# Designing a minibinder for a lipocalin-like protein

The target is a bacterial lipocalin-like domain-containing protein.

Target sequence: MSRDLSGKWSGIFNYPHTNPPTAFEADIADLGGSIVGTIHEPDLYSQPPGALIAAAIDGHIEGARISFSKFYDDSIGYADMVVYSGMLSEDGCEISGRWDIPGVWSGSFLMIRPASEPAAADVDTVAERDEPTRG

Starting binder sequence: DEVTLEWMRAMLRLIIAYRYEGISEEEVLEKYKTFVKELKKENPDDDEFVEFLDYFLSDEFLEYFKDQLDILSQ

Predicted starting complex, target first:
């Protein structure tokens, strides 16, 4: 049974080959499996850089499978719509999968939110406690 | 690609730590470099992957990473 995806998510997507990845923030409303919301990405191509680009998302979750389309407010060329397809992790805190611009190219993405026990204010200790030595 | 996702997850968790946990940009970059160097050591014979990781240790990429941290923190 899928968990409620509503809330803030932090994400990242890559490109094939040498293009560096782009991080983003998402605000999701999960309305009984219908997903709507917004994404903000850094504007790394305009001058001056430093603004956020906004996009809307619309999709659904069915079980652990998540599908949504992203529509940029300032569409340019091949970025009118980007299709995302991924899987929600068992703990409900990660989504990973593929993005696709039909007829152009595709890549991978990942989205993470804090665990549903945010009383664990030290959720990010996992990065610091990546257990490099105790495996 | 599982290794690509592992690398992206590490980068994303460091971005989250910067934005929400208050670790400094300097610490983010040091932890990032350490992670990538360890990943190279674990895969020394995969030349294409080592070359991929070398780009992600380059000054060019590190400046790009810093720019993203600055923009996303606004």
């Amino acid at each position: 049974m899928s968990r409620d995806l509503s809330g803030k998510w932090s994400g990242i997507f890559n490109y094939p080959h040498t293009n560096p990845p782009t991080a983003f923030e998402a605000d999701i409303a999960d309305l009984g499996g219908s997903i709507v919301g917004t994404i903000h990405e850094p504007d790394l191509y305009s001058q001056p850089p430093g603004a956020l680009i906004a996009a809307a998302i619309d999709g659904h979750i069915e079980g652990a499978r998540i599908s949504f389309s992203k529509f940029y407010d300032d569409s340019i060329g091949y970025a009118d719509m980007v299709v995302y397809s991924g899987m929600l992790s068992e703990d409900g805190c990660e989504i990973s999968g593929r993005w696709d611009i039909p007829g152009v190219w595709s890549g991978s993405f990942l989205m993470i939110r804090p665990a549903s026990e945010p009383a664990a204010a030290d959720v990010d200790t996992v990065a610091e406690r990546d257990e490099p030595t105790r495996g | 690609d599982e290794v690509t996702l592992e690398w992206m997850r590490a980068m994303l968790r460091l971005i989250i730590a910067y934005r929400y946990e208050g670790i400094s940009e300097e610490e983010v970059l040091e932890k990032y470099k350490t992670f990538v160097k360890e990943l190279k050591k674990e895969n020394p014979d995969d030349d294409e992957f080592v070359e991929f990781l070398d780009y992600f240790l380059s000054d060019e990429f590190l400046e790009y990473f810093k720019d993203q941290l600055d923009i996303l923190s606004q």

Nothing here comes from measurement; every structure and every effect on binding is a computed prediction.

## 1. F56→Y and F61→M

The binder variant with F56→Y and F61→M shows essentially unchanged predicted binding. In helix 3, F56 lies against target P21. Tyrosine keeps that contact, reaches target P20 and hydrogen-bonds to the backbone of target N19. In helix 4, F61 covers both prolines, whereas methionine covers only P20, and nearby binder Y64 loses its packing and backbone hydrogen bond with target P21. The gains and losses may offset each other. The starting design remains the current lead.

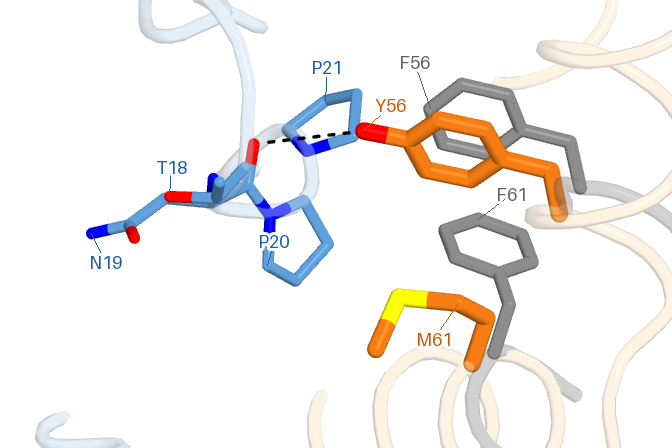
Binder F56→Y and F61→M beside target T18, N19, P20 and P21, with old side chains in gray, new ones in orange and target residues in blue. These views use one predicted model apiece and draw its polar contacts as dashes; the description keeps to bonds found in a majority of the models.

## 2. R19→K

For R19→K, predicted binding moves neither up nor down. R19, in binder helix 1, rests against target E25 and forms a salt bridge with it, and lysine does the same. Both side chains carry a positive charge on a long, flexible stem, which probably makes them interchangeable here. The substitution is not kept.

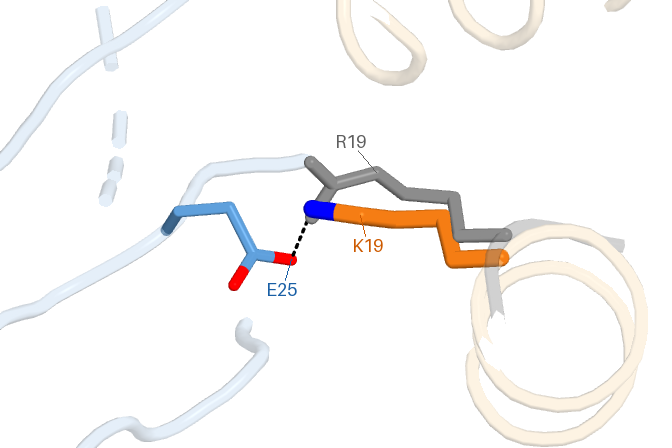
Binder R19→K beside target E25.

## 3. L12→V

If the binder takes on L12→V, its engagement with the target is predicted to be enhanced. L12, in helix 1, sits on the target's strands, touching S10, G11, I12, L110, M111 and I112. The shorter valine gives up L110 and M111 but retains the rest. Meanwhile binder L5 and M8 pick up target L110, and binder I16 reaches target P114, although binder M8 loses target F13 and binder Y64 loses its hydrogen bond to target T22.

A plausible reading is that a smaller hydrophobic side chain lets the helix settle against the sheet, bringing its neighbors into play. This variant becomes the current lead.

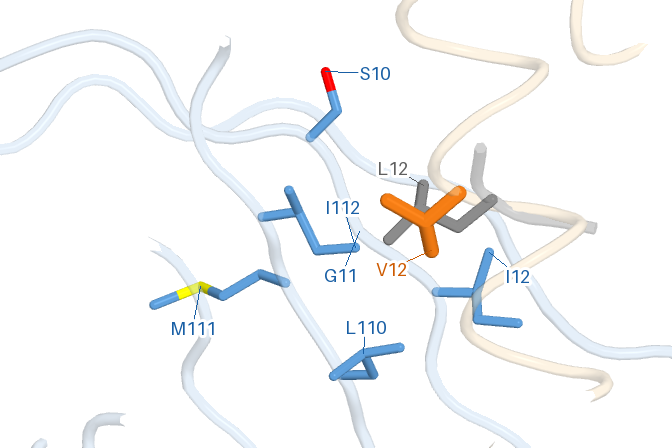
Binder L12→V with target S10, G11, I12, L110, M111 and I112.

## 4. L5→M and I15→R

Together, L5→M and I15→R are predicted to leave the binder holding the target more tightly. Both lie in helix 1. Methionine at position 5 touches target L110, as leucine does. The larger change is at position 15, where isoleucine only grazes the target, but arginine hydrogen-bonds to the backbone of target G11 and F24 and forms a salt bridge with target E25. Nearby packing shifts as well: binder V12 gains target L110, while binder M8 and M11 lose some contact.

Arginine's reach and hydrogen-bond donors suit a site with backbone carbonyls beside a carboxylate. That may explain the gain, but neither substitution is tested alone. Both join V12 in the current lead.

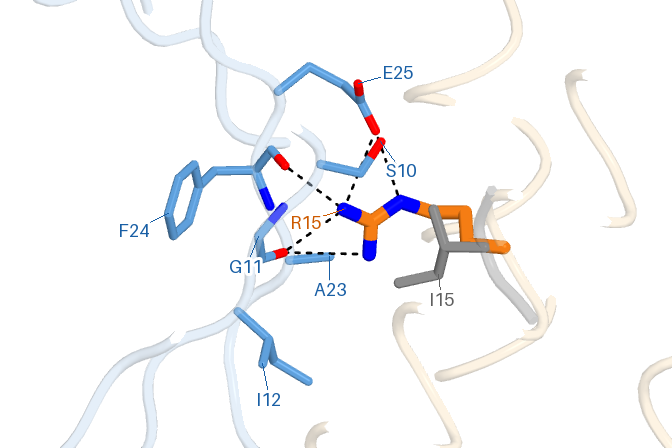
Binder I15→R with target S10, G11, I12, A23, F24 and E25.

## 5. R13→K and I23→M

The variant with R13→K and I23→M shows about the same predicted binding. R13, in helix 1, has only marginal contact with target E94 and I112 in the current lead, and lysine settles against I112. Binder position 23 lies in a loop and has no lasting contact with the target as either residue. These peripheral changes seem to matter little, and neither is carried forward.

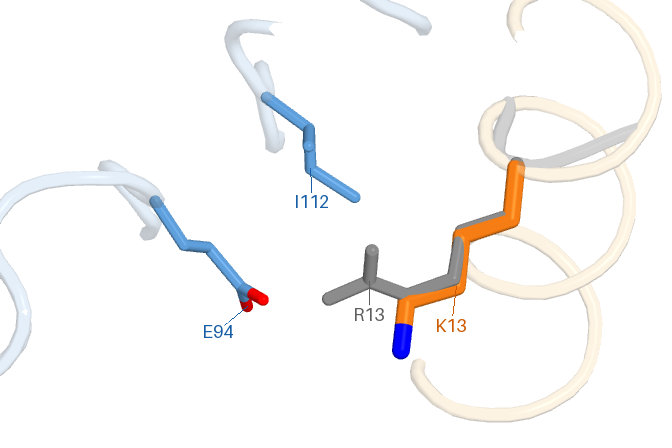
Binder R13→K near target E94 and I112.

## 6. F61→V

With F61→V, predicted binding moves downward. The phenylalanine in helix 4 spans target P20 and P21, whereas valine reaches only P20, and binder Y64 also loses its packing against P21. Aromatic rings stack well on proline, and a short, branched side chain offers much less surface.

Methionine loses the same packing in variant 1 without a net penalty, so those contacts cannot be the whole explanation. Its greater length, or the accompanying binder Y56, may compensate. The current lead keeps F61.

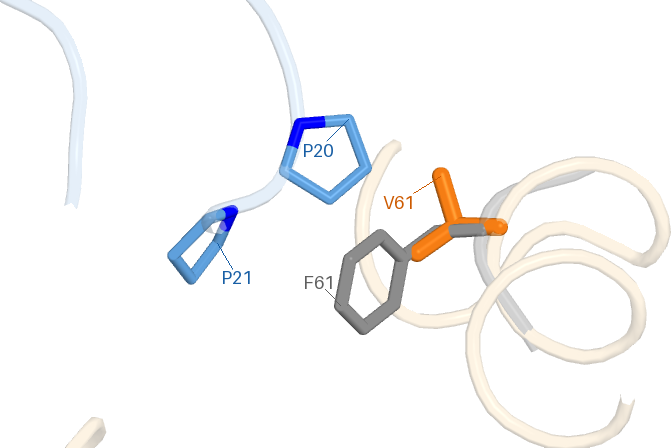
Binder F61→V beside target P20 and P21.

## 7. F56→Y

If the binder takes on F56→Y alone, its engagement with the target is expected to be preserved. In the current lead, F56 in helix 3 touches target P20. Tyrosine merely skims the target loop from T18 to P21, without the hydrogen bond seen in variant 1. Contacts from binder M8 to target S108 and from binder F61 to target P21 also lapse. The same substitution can thus make different contacts in a different background. F56 is retained.

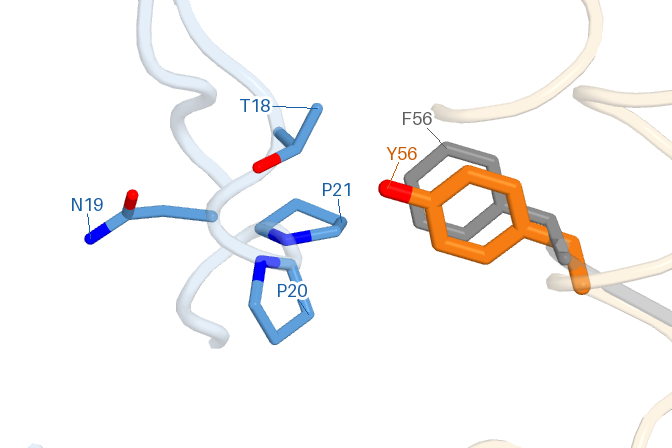
Binder F56→Y near target T18, N19, P20 and P21.

## 8. W7→V and R15→V

By prediction, W7→V and R15→V leave the binder holding the target about as tightly as before. Both shorten side chains in helix 1. Position 7 loses its contact with target P21, and position 15 loses its backbone hydrogen bonds and its salt bridge to target E25. Among other shifts, binder M8 gains target F13 and P21, and binder I16 gains target P114.

Repacking may make up for the losses, though the contacts do not fully explain so mild a result. It cautions against treating R15 as indispensable. The current lead is unchanged.

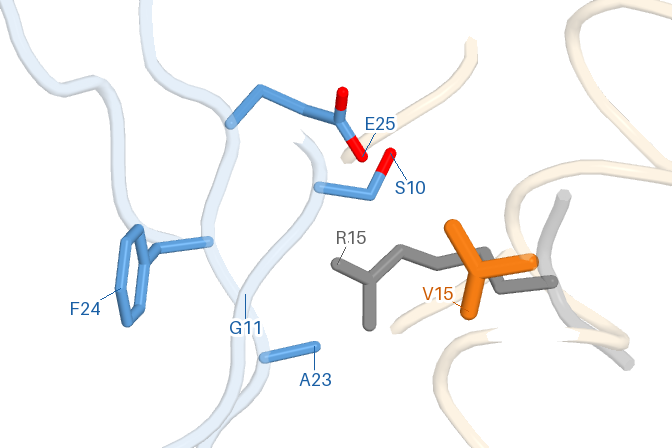
Binder R15→V with target S10, G11, A23, F24 and E25.

## 9. Y55→F

The Y55→F variant shows unchanged binding in the prediction. Y55, in helix 3, only brushes target T18 and P20, and phenylalanine makes no persistent contact. The hydroxyl group appears to contribute little at this edge of the interface, and the substitution is not adopted.

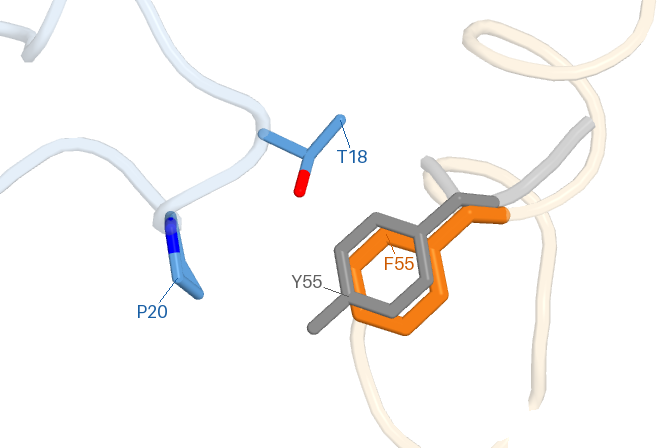
Binder Y55→F near target T18 and P20.

## 10. R9→E and F61→H

For R9→E with F61→H, the predicted change in binding is downward. R9, in helix 1, forms a salt bridge with target E94, and glutamate puts a negative charge beside that carboxylate instead. Binder R13 takes up a bridge to E94, but binder M5 and V12 lose target L110. In helix 4, the smaller, more polar histidine leaves target P21 and scarcely reaches P20.

Charge repulsion and poorer coverage of the prolines are both plausible causes, and this pair cannot separate them. Neither substitution is kept.

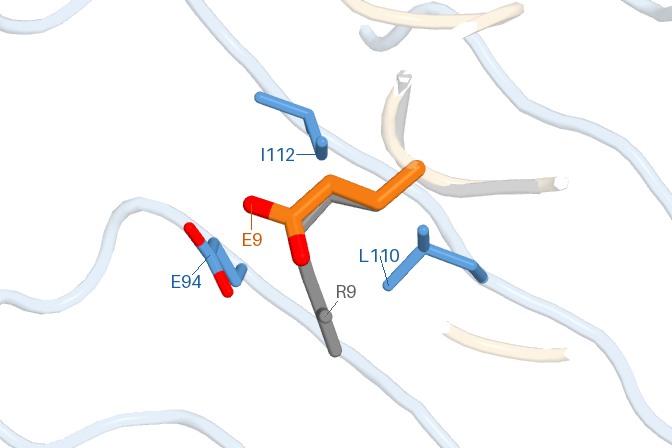
Binder R9→E with target E94, L110 and I112.

## 11. R13→K and D70→E

With R13→K and D70→E in place, modelled engagement with the target is preserved. Lysine in helix 1 replaces arginine's slight contacts with packing against target I112, A119 and D122, plus a salt bridge to D122. Neighboring binder residues also meet this stretch near the target's C terminus. Binder position 70, in helix 4, stays out of steady contact.

The added contacts bring no evident benefit, perhaps because that stretch is mobile; the same lysine does not engage it in variant 5. The current lead stands.

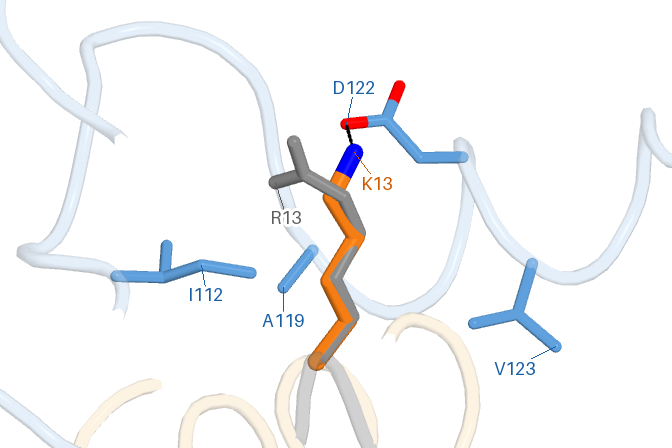
Binder R13→K with target I112, A119, D122 and V123, the old binder overlaid on the new pose.

## 12. R13→K and R19→L

R13→K and R19→L are expected to leave binding about as tight as it is. Within helix 1, lysine again moves from arginine's marginal position onto target I112. Leucine gives up the salt bridge to target E25, but also removes a positive charge close to target K8. These effects may cancel, and binder R15 still provides a partner for E25. Neither substitution is carried forward.

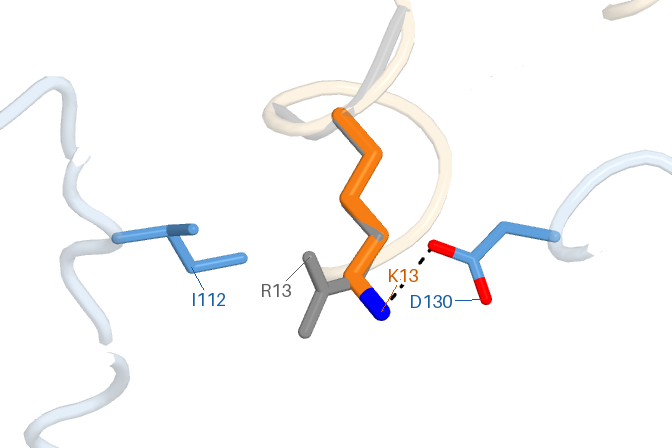
Binder R13→K with target I112 and D130, the old binder overlaid on the new pose.

## 13. S73→A

The S73→A variant shows no appreciable change in computed binding. Position 73 lies at the end of helix 4, where neither serine nor alanine keeps contact with the target, so removing the hydroxyl probably has little bearing on the interface. The current lead keeps S73.

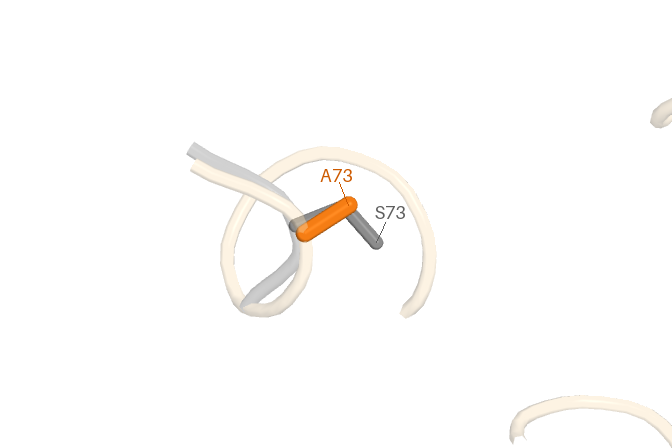
Binder S73→A, with no target residue near enough to be drawn.

## 14. M5→L and Q68→M

With M5→L and Q68→M, predicted binding goes down. Q68, in helix 4, hydrogen-bonds to the backbone of target P21 and A23. Methionine lies against target T22, A23 and L44 but has no amide to make those bonds, and binder Y64 loses its packing on target P21. In helix 1, the restored leucine makes only faint contact with target L110, while binder M8 spreads onto target F13, F109 and L110.

The lost hydrogen bonds are a reasonable suspect, but the reversion at position 5 may also contribute. M5 and Q68 stay.

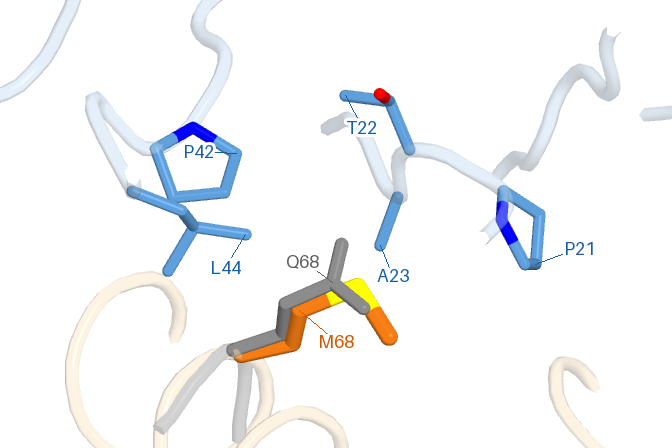
Binder Q68→M with target P21, T22, A23, P42 and L44.

## 15. Y18→H

If the binder takes on Y18→H, its predicted engagement is preserved. Although position 18 belongs to helix 1, neither side chain holds a contact with the target. Elsewhere, binder R13 gains a salt bridge to target E94, and binder M8, R9 and F61 shed some packing, with no apparent net effect. The substitution is not kept.

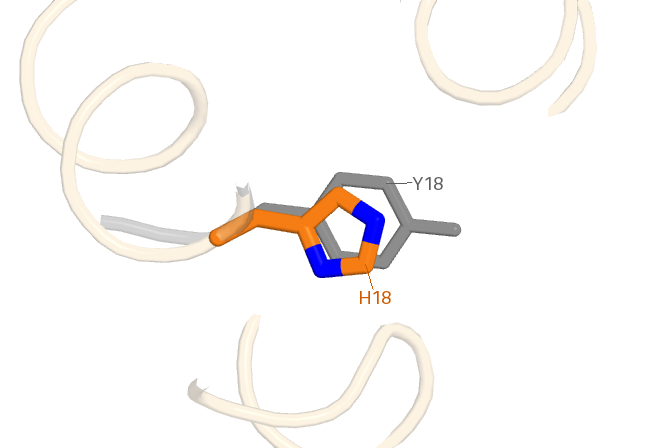
Binder Y18→H, with no target residue within drawing range.

## 16. D67→Y and I71→Y

D67→Y and I71→Y are predicted to leave the binder holding the target far less tightly. Both lie in helix 4. I71 fits against target P42, G50 and L52, and tyrosine retains only G50. Binder position 67, previously out of contact, now meets target P42 and P49. Along the same helix, F61, Q68 and L72 lose target P21, L44 and E41, respectively.

This spread of losses suggests that the bulky rings disturb the seating of the helix, though either could be mainly responsible. The current lead is retained.

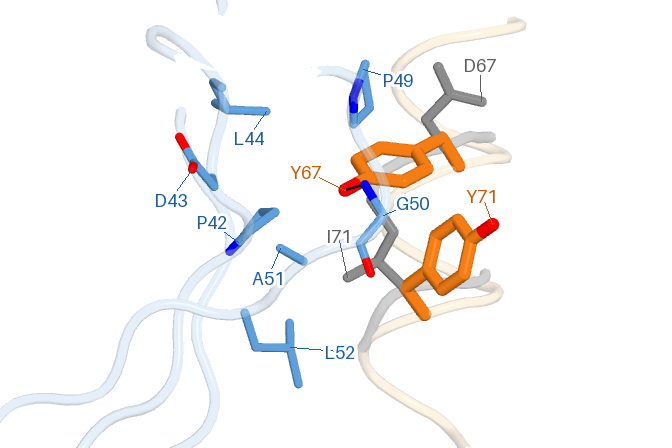
Binder D67→Y and I71→Y among target residues including P42, L44, P49, G50 and L52.

## 17. Y20→W and L72→H

The variant with Y20→W and L72→H shows much poorer predicted binding. In helix 1, tryptophan touches target P114 just as tyrosine does. In helix 4, L72 nestles against target A23, F24, E25, E41 and P42, whereas histidine only grazes target E25 and L52. Binder I71 shifts from target G50 toward A23 and F24, and binder Q68 loses target L44.

The contacts point to position 72, where a flat, polar ring probably fits less well than leucine, but a cost from tryptophan is not excluded. Both substitutions are dropped.

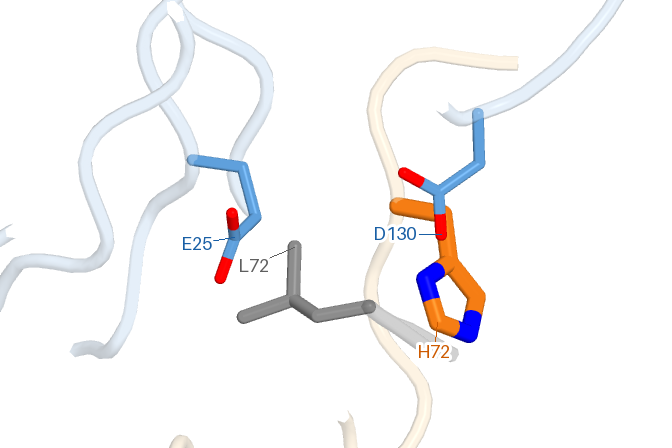
Binder L72→H with target E25 and D130, the old binder overlaid on the new pose.

## 18. R15→S and Y64→W

For R15→S with Y64→W, computed binding declines. Serine in helix 1 makes none of arginine's bonds to target G11, F24 and E25. Tryptophan in helix 4 keeps the packing against target P20, P21 and L44 but loses tyrosine's hydrogen bond to the P21 backbone.

Variant 8 tolerates the loss of the arginine's bonds, and variant 1 the loss of the tyrosine's. The penalty may therefore reflect losing both, serine's small size or tryptophan's bulk. Neither substitution is adopted.

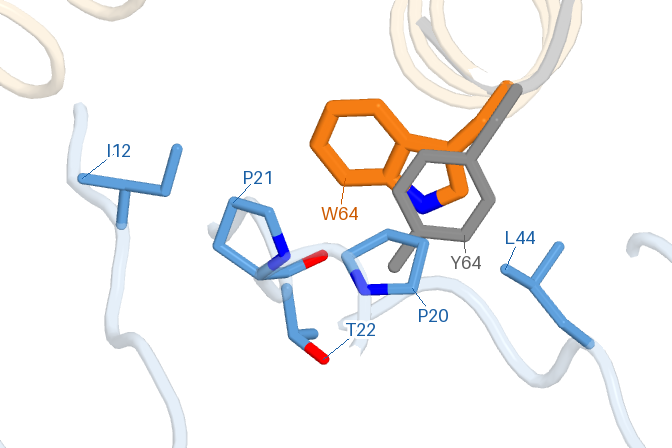
Binder Y64→W with target I12, P20, P21, T22 and L44, the old binder overlaid on the new pose.

## The final design and what the target favors

The best design is variant 4, which carries L5→M, L12→V and I15→R. It is predicted to bind far better than the starting design, and its interface is modelled with confidence.

Final binder sequence: DEVTMEWMRAMVRLRIAYRYEGISEEEVLEKYKTFVKELKKENPDDDEFVEFLDYFLSDEFLEYFKDQLDILSQ

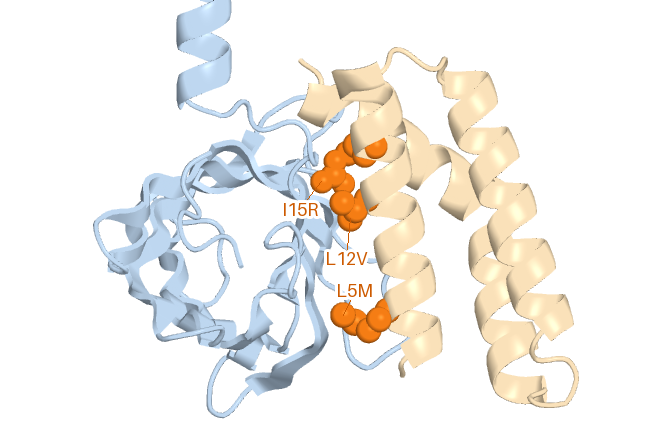
The whole final complex, with the target in pale blue, the binder in pale orange and side chains that differ from the start as orange spheres.

The predictions favor a binder whose helix 1 lays hydrophobic side chains (M5, M8, M11, V12 and I16) along the strands around target I12, L110 and I112. Valine in place of leucine at binder position 12 is the only gain traced to a single substitution. Positive charges flank this strip, with binder R9 facing target E94 and binder R15 and R19 facing target E25, although each of the latter two can be replaced in some settings.

In binder helix 4, the predictions favor a large hydrophobic residue such as F61 over target P20 and P21, side chains such as Y64 and Q68 that can hydrogen-bond to the target backbone, and aliphatic I71 and L72 around target P42. Of these, only position 61 is tested alone. The substitutions tried at peripheral binder positions 13, 18, 23, 55, 56, 70 and 73 offer no predicted gain.

The predictions disfavor valine at binder position 61. On the less certain evidence of paired substitutions, they also argue against a negative charge at 9, serine at 15 with tryptophan at 64, loss of the amide at 68 and, most strongly, bulky rings at 67 and 71 or a polar ring at 72.